The starting design is a minibinder of 92 residues that has no well-defined position on its target, caspase b-like isoform X2 from Osmeridae (the sequence used may be a single domain). All structures and binding effects described here are computed predictions, and none is an experimental finding.

Target: MATFKLLKILEGLELKELKEFQWHLCQGADSFEAIPRGRMERLDRQDTVDLMVRKWPENAKAVTLEILRKMDQNGLAERLVVQSRA

Starting design: QNYKALFSIPGKDSNGKPVYALFAFDDGDNARILVVIFGNAPNEKTQKKALKKLKKLLKKYSDSVELYIDDDDFILEATMPKKKAKKFLKEL

Predicted complex (target, then binder):
Amino acid sequence: MATFKLLKILEGLELKELKEFQWHLCQGADSFEAIPRGRMERLDRQDTVDLMVRKWPENAKAVTLEILRKMDQNGLAERLVVQSRA
Amino acid sequence: QNYKALFSIPGKDSNGKPVYALFAFDDGDNARILVVIFGNAPNEKTQKKALKKLKKLLKKYSDSVELYIDDDDFILEATMPKKKAKKFLKEL
Repeated sequence: MATFKLLKILEGLELKELKEFQWHLCQGADSFEAIPRGRMERLDRQDTVDLMVRKWPENAKAVTLEILRKMDQNGLAERLVVQSRA
Repeated sequence: QNYKALFSIPGKDSNGKPVYALFAFDDGDNARILVVIFGNAPNEKTQKKALKKLKKLLKKYSDSVELYIDDDDFILEATMPKKKAKKFLKEL
């Protein structure tokens, strides 16, 4: 279910915001090492999630939260933490 | 004091791997605090220790502490006045 949950979050990003999210994946941060830029070129939302889940099967949620924070995407970060929405 | 969205990973094990992450969101006169205690942190004993510590600390500053479980992560959510959130963050 991690893949589906993360995909729903990335679907909340506009295309420009998706590119910013991917840029942060290429920069790295405190909780994760950078992904080489060549692996990120032309990935859609599903490809991006698949890459994250394969690279960090237990930490993709933490990585996603950190990037959403850097982007000021508070609503999406809250949605990722609180799974159930009626 | 402006508690828009704050992300930090103040809980790490001896290898630098995350044990818990902290979010603080602006909620008007209050701050909404979310603490995510990761299920792979790095074992159940460490996870439960973090849960006990963080729950106790949150209850010191908030009457609204809620616990959720999501994909083996423990999620603590609390709302508190921004003044108390500042104190909580200093003690963390």

Each step mutates the binder and compares the result with the incumbent, the best design so far.

If the binder receives F25T and I75M, it is predicted to bind less strongly. Both mutations fall in strands, exchanging a ring for a small polar group and a branched side chain for a flexible one. Neither design docks reliably, so contacts cannot explain the loss.

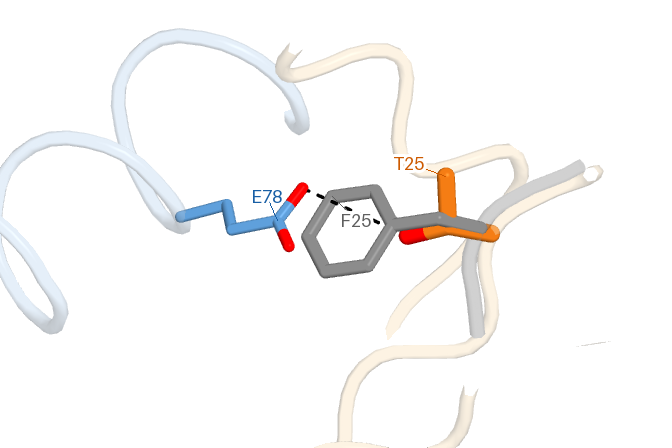
F25T near target E78, with the old binder overlaid on the new pose; close-ups show the old side chain in gray, the new in orange and target residues in blue. The close-ups each come from a single predicted structure, whose polar contacts are dashed; the text counts only contacts that most of the models share.

A5E with F38Y appears in the model to impair binding. These loop mutations add a negative charge and a hydroxyl group, but the binder remains unplaced, and their effects cannot be separated.

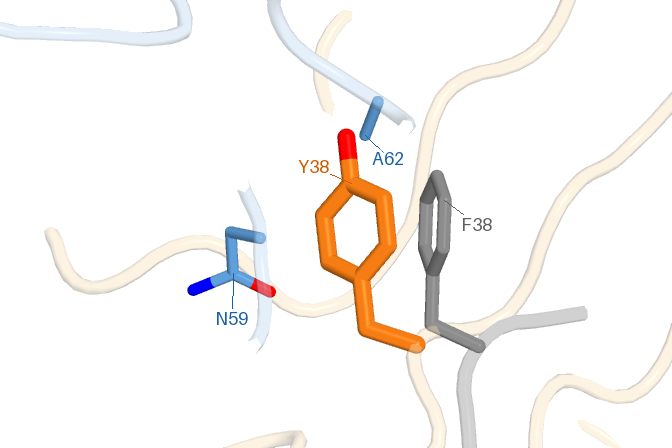
F38Y with target N59 and A62.

Variant F38S is predicted to be affinity-lowering. The same loop position now loses its ring altogether. Less hydrophobic surface is a plausible cost, although there is no dependable pose to confirm it.

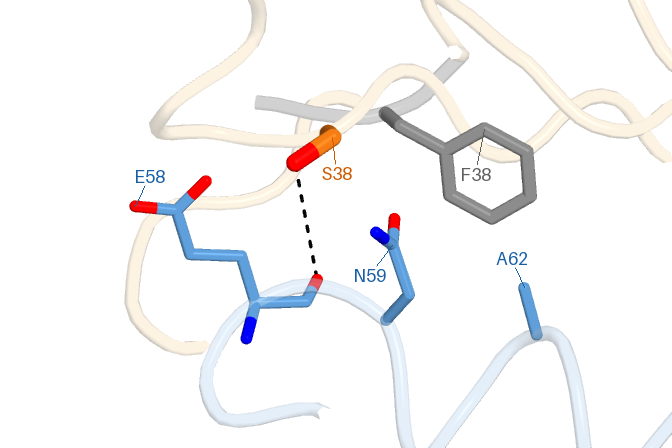
F38S with target E58, N59 and A62.

With F23V, the binder is expected to hold the target less strongly. Valine suits a strand such as this one, the second, but reaches less far than phenylalanine. The binding mode stays unresolved.

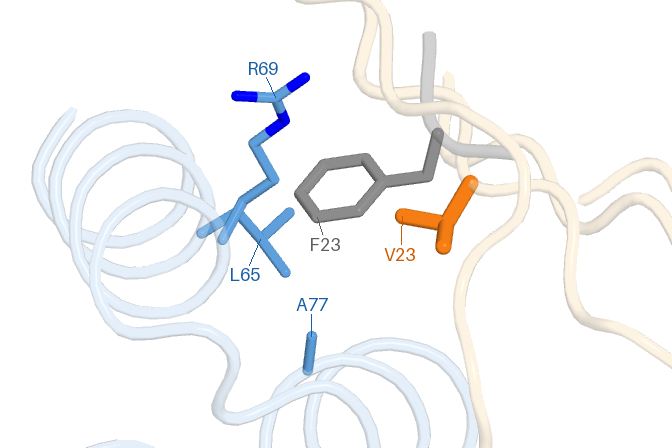
F23V with target L65, R69 and A77.

F25Y together with R32M appears to weaken computed binding. The second strand gains a hydroxyl and the third loses a positive charge, with no reliable interface to show which matters.

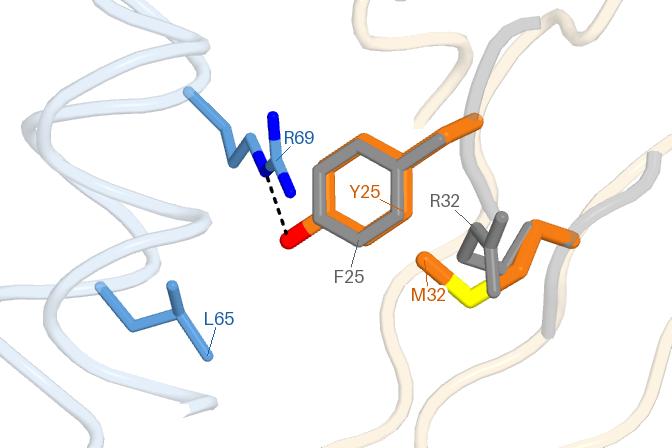
F25Y and R32M with target L65 and R69, the old binder overlaid on the new pose.

The variant carrying A5S and F25T is classed as roughly affinity-preserving in the prediction. Both positions become small and polar. A tie between two designs without a settled pose says little about either mutation, and the starting design stays the incumbent.

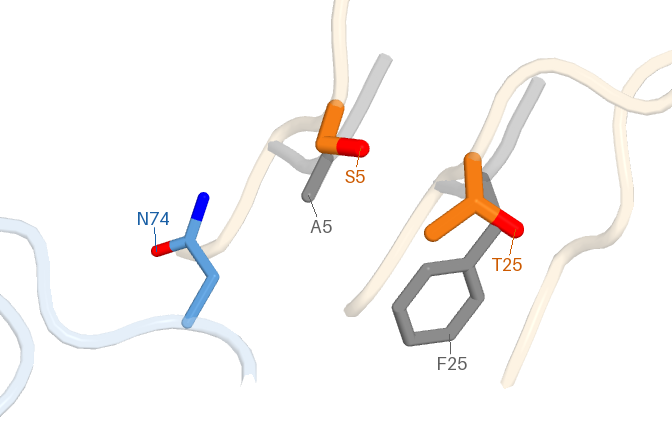
F25T and A5S with target N74, the old binder overlaid on the new pose.

If F7H and D71A are introduced, predicted binding is weaker. The first strand acquires a more polar ring and a loop gives up an acid. Docking is still uncertain, and the cause is unclear.

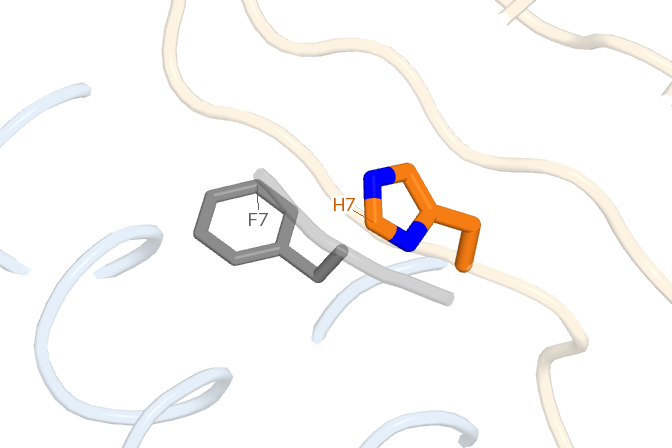
F7H, the old binder overlaid on the new pose, with no target residue near enough to draw.

Y68F appears to improve modelled binding greatly, and the variant becomes the incumbent. Removing a single hydroxyl from the fourth strand gives a binder with a defined pose, in which F68 only grazes target R85. So light a contact does not explain the gain. The plain ring may be easier to bury, or may help the binder's sheet settle.

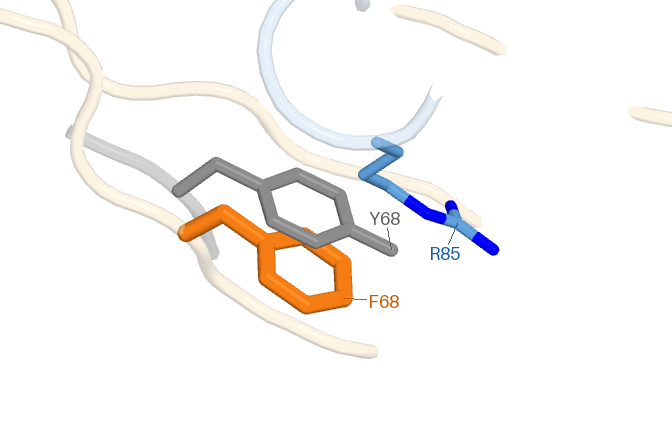
Y68F with target R85.

The combination of R32N and D70M is predicted to be strongly affinity-lowering. In the incumbent, binder R32 forms a salt bridge with target E78, despite lying near the like-charged R85 of the target, while binder D70 pairs with target K5 and K61. The neutral replacements cannot form these bridges, and the pose dissolves. Charge pairing probably helps to locate the binder, though neither mutation can be blamed individually.

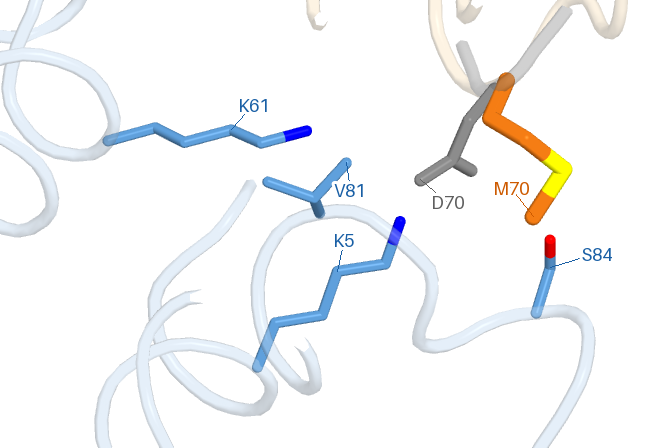
D70M with target K5, K61, V81 and S84, the variant overlaid on the earlier pose.

Given Y3P and I75V, the binder is expected to bind more strongly, and both mutations are carried forward. Binder position 3, in the N-terminal loop, keeps its backbone hydrogen bond to target N74, while its packing moves from target E78 to N74 and G75. In the fifth strand, valine rests on target V81 as isoleucine did. Proline may stiffen the loop in a useful shape, but the gain belongs to the pair.

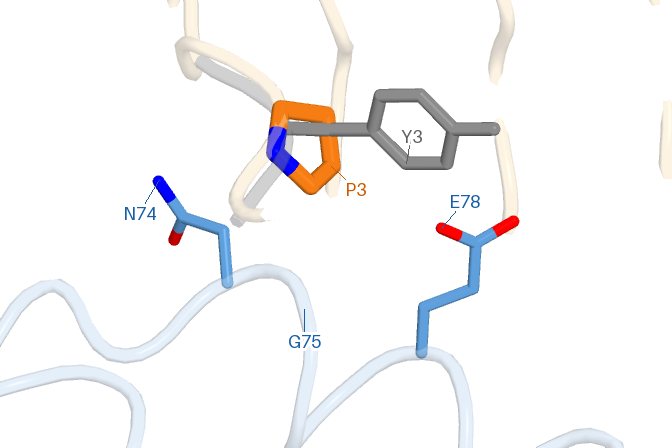
Y3P with target N74, G75 and E78.

N2K appears to reduce predicted binding. Binder N2 hydrogen-bonds to the target backbone at D72, N74 and G75, whereas lysine merely brushes target D72 and Q73. A short amide seems to fit this turn in a way that a long, charged side chain cannot, even with an acid nearby.

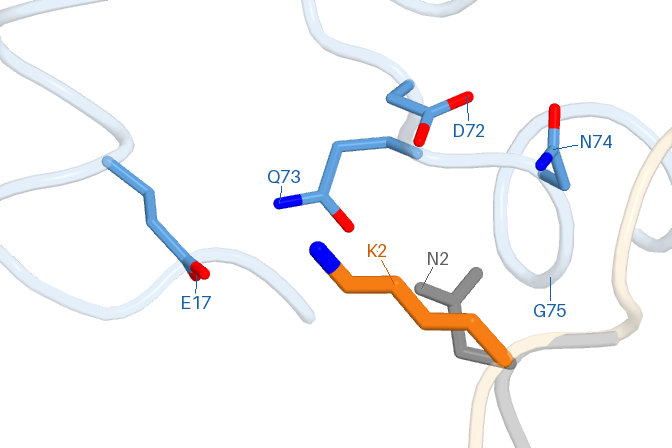
N2K with target E17, D72, Q73, N74 and G75.

Variant A21M is computed to be affinity-enhancing and becomes the incumbent. Alanine, in the second strand, made no lasting contact, while methionine lies against L65, E66 and R69 on a target helix. It probably fills a gap by covering the leucine and the nonpolar stems of the charged residues.

The surrounding interface adjusts as well. Binder S8 gains a hydrogen bond to target R69, and binder K12 a salt bridge to target D30. Binder D70 takes over from L34 in packing against target V82, and loses its bridge to target K61.

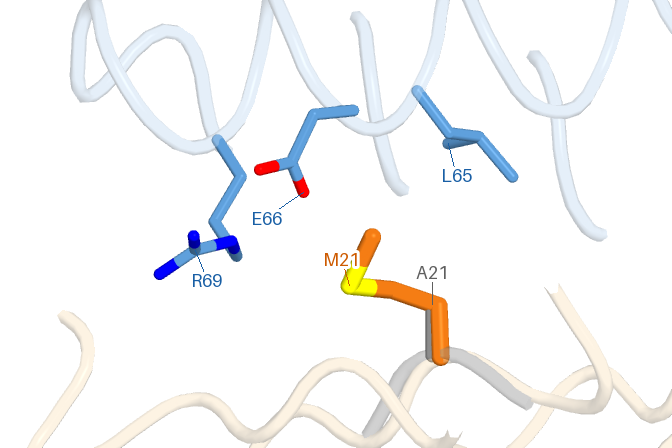
A21M with target L65, E66 and R69.

If the incumbent is changed by A5Y, it is predicted to bind far less strongly. The loop alanine scarcely reaches target N74. Tyrosine packs against that residue, but binder F25 loses its own contact there. Binder D70 also leaves target V82 and the backbone of Q83, returning to target K61. The ring apparently wins its contact by disturbing more useful ones.

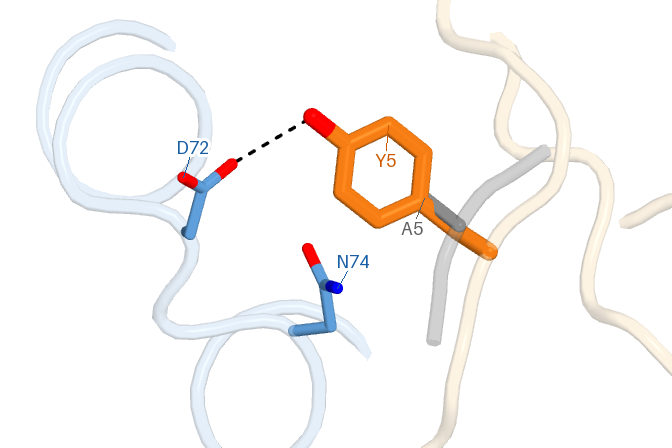
A5Y with target D72 and N74.

A5D likewise appears to impair modelled binding, though less severely. Aspartate also packs against target N74, and it brings a negative charge close to target D72. Repulsion is a likely cost, and the two results together suggest that binder position 5 is best kept small and uncharged.

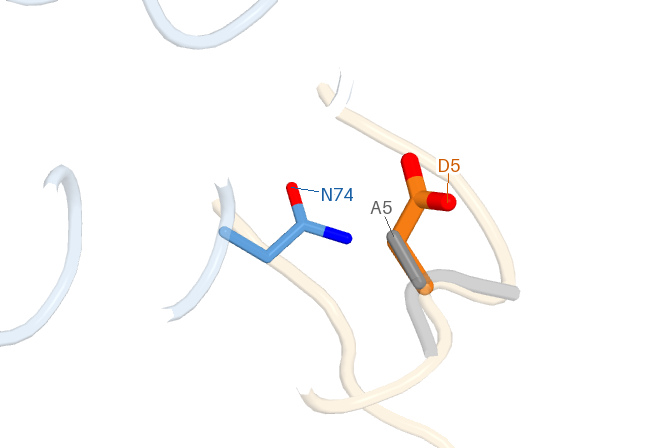
A5D with target N74.

The L34R and D71Y variant is predicted to be sharply affinity-lowering. Binder L34, in the third strand, had packed against target E78 and V81, and binder D71, in a loop, had formed a salt bridge with target K5. The variant no longer docks reliably. Placing a charge at a largely nonpolar contact could be responsible, as could removing the lysine's partner.

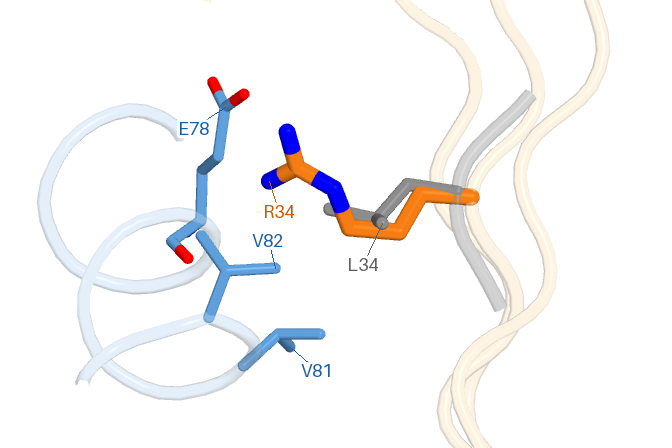
L34R with target E78, V81 and V82, the variant overlaid on the earlier pose.

With F25I and R32F, the binder is expected to bind much less strongly. Target E78 had been held both by the binder's F25 ring, which also covered target N74, and by the salt bridge from binder R32. Changing both leaves no stable pose. Hydrophobic replacements seem a poor match for this polar patch, although their separate contributions are unknown.

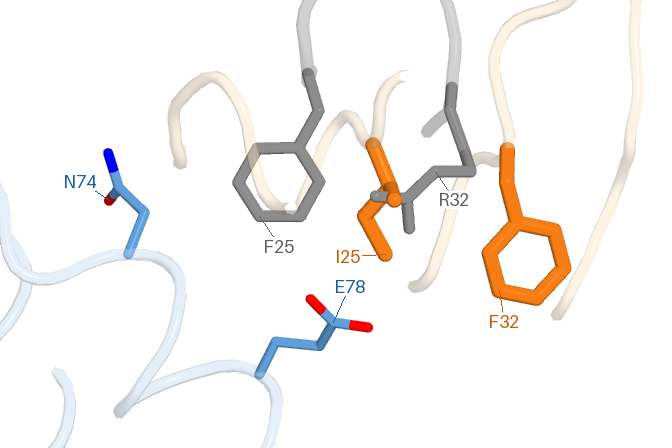
F25I and R32F with target N74 and E78.

F23E appears to damage predicted binding severely. Binder F23 had lain against target R69 and A77, and with glutamate the binder loses its defined position. The nearby arginine might seem to invite an acid, but the site probably needs a broad nonpolar surface, a reading that also fits the earlier F23V result.

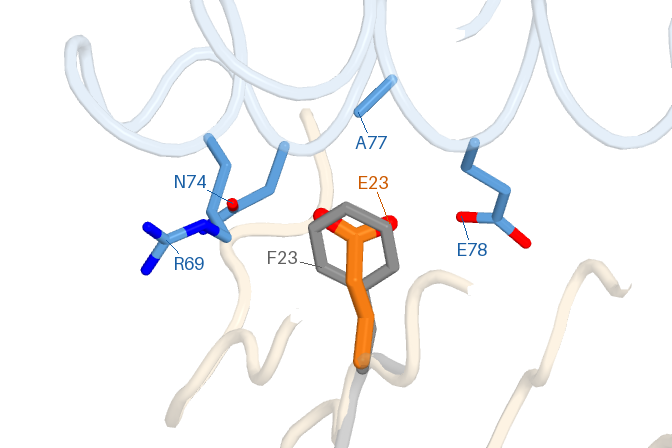
F23E with target R69, N74, A77 and E78, the variant overlaid on the earlier pose.

The variant with P3M and M21L is computed to be affinity-lowering. Binder M3 retains the backbone hydrogen bond and packing at target N74, but touches target E78 in place of G75, and binder N2 loses its hydrogen bonds to the target backbone. Binder L21 still meets target L65 and R69 but misses E66. Binder L34 regains target V82, and binder D70 regains target K61, without making up the loss. A looser loop and a shorter reach at position 21 may both contribute.

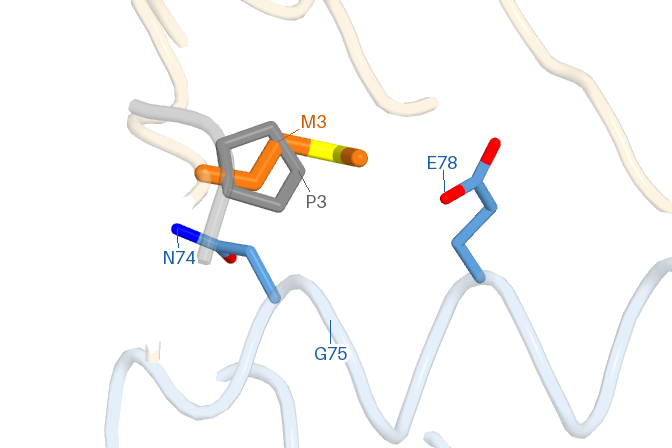
P3M with target N74, G75 and E78.

The best design overall therefore carries Y3P, A21M, Y68F and I75V. It has a confidently modelled interface and is predicted to bind far better than the starting design.

Final design: QNPKALFSIPGKDSNGKPVYMLFAFDDGDNARILVVIFGNAPNEKTQKKALKKLKKLLKKYSDSVELFIDDDDFVLEATMPKKKAKKFLKEL

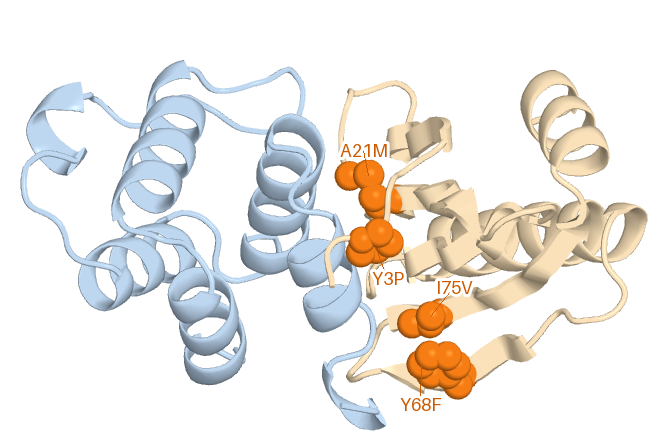
The final complex, with the target in pale blue, the binder in pale orange and the side chains that differ from the start as orange spheres.

For this target, the predictions favor a binder that lays nonpolar side chains across the helices bearing L65, R69, A77 and V81. On the binder, this means a long, flexible methionine at 21, phenylalanines at 23, 25 and 38, and aliphatic residues at 34, 36 and 75. Phenylalanine is strongly preferred to tyrosine at binder position 68, which in the final model packs against target V82 and R85. At the target's turn from D72 to G75, the favored arrangement is binder N2 bonding to the backbone, with proline beside it and a small, neutral residue at 5.

Charged partners surround this core. Binder K12 and R32 pair with target D30 and E78, and binder D71, D73 and E77 with target K5, K61 and R85, respectively, while binder D70 hydrogen-bonds to target Q83 and S84. These pairings rest on modelled contacts and, in some cases, combined mutations, so their individual worth is less certain. The predictions argue against lysine at binder position 2, bulk or negative charge at 5, a small or acidic residue at 23, and serine at 38. More tentatively, they discourage a charge at 34 and the loss of the charges at 32, 70 and 71.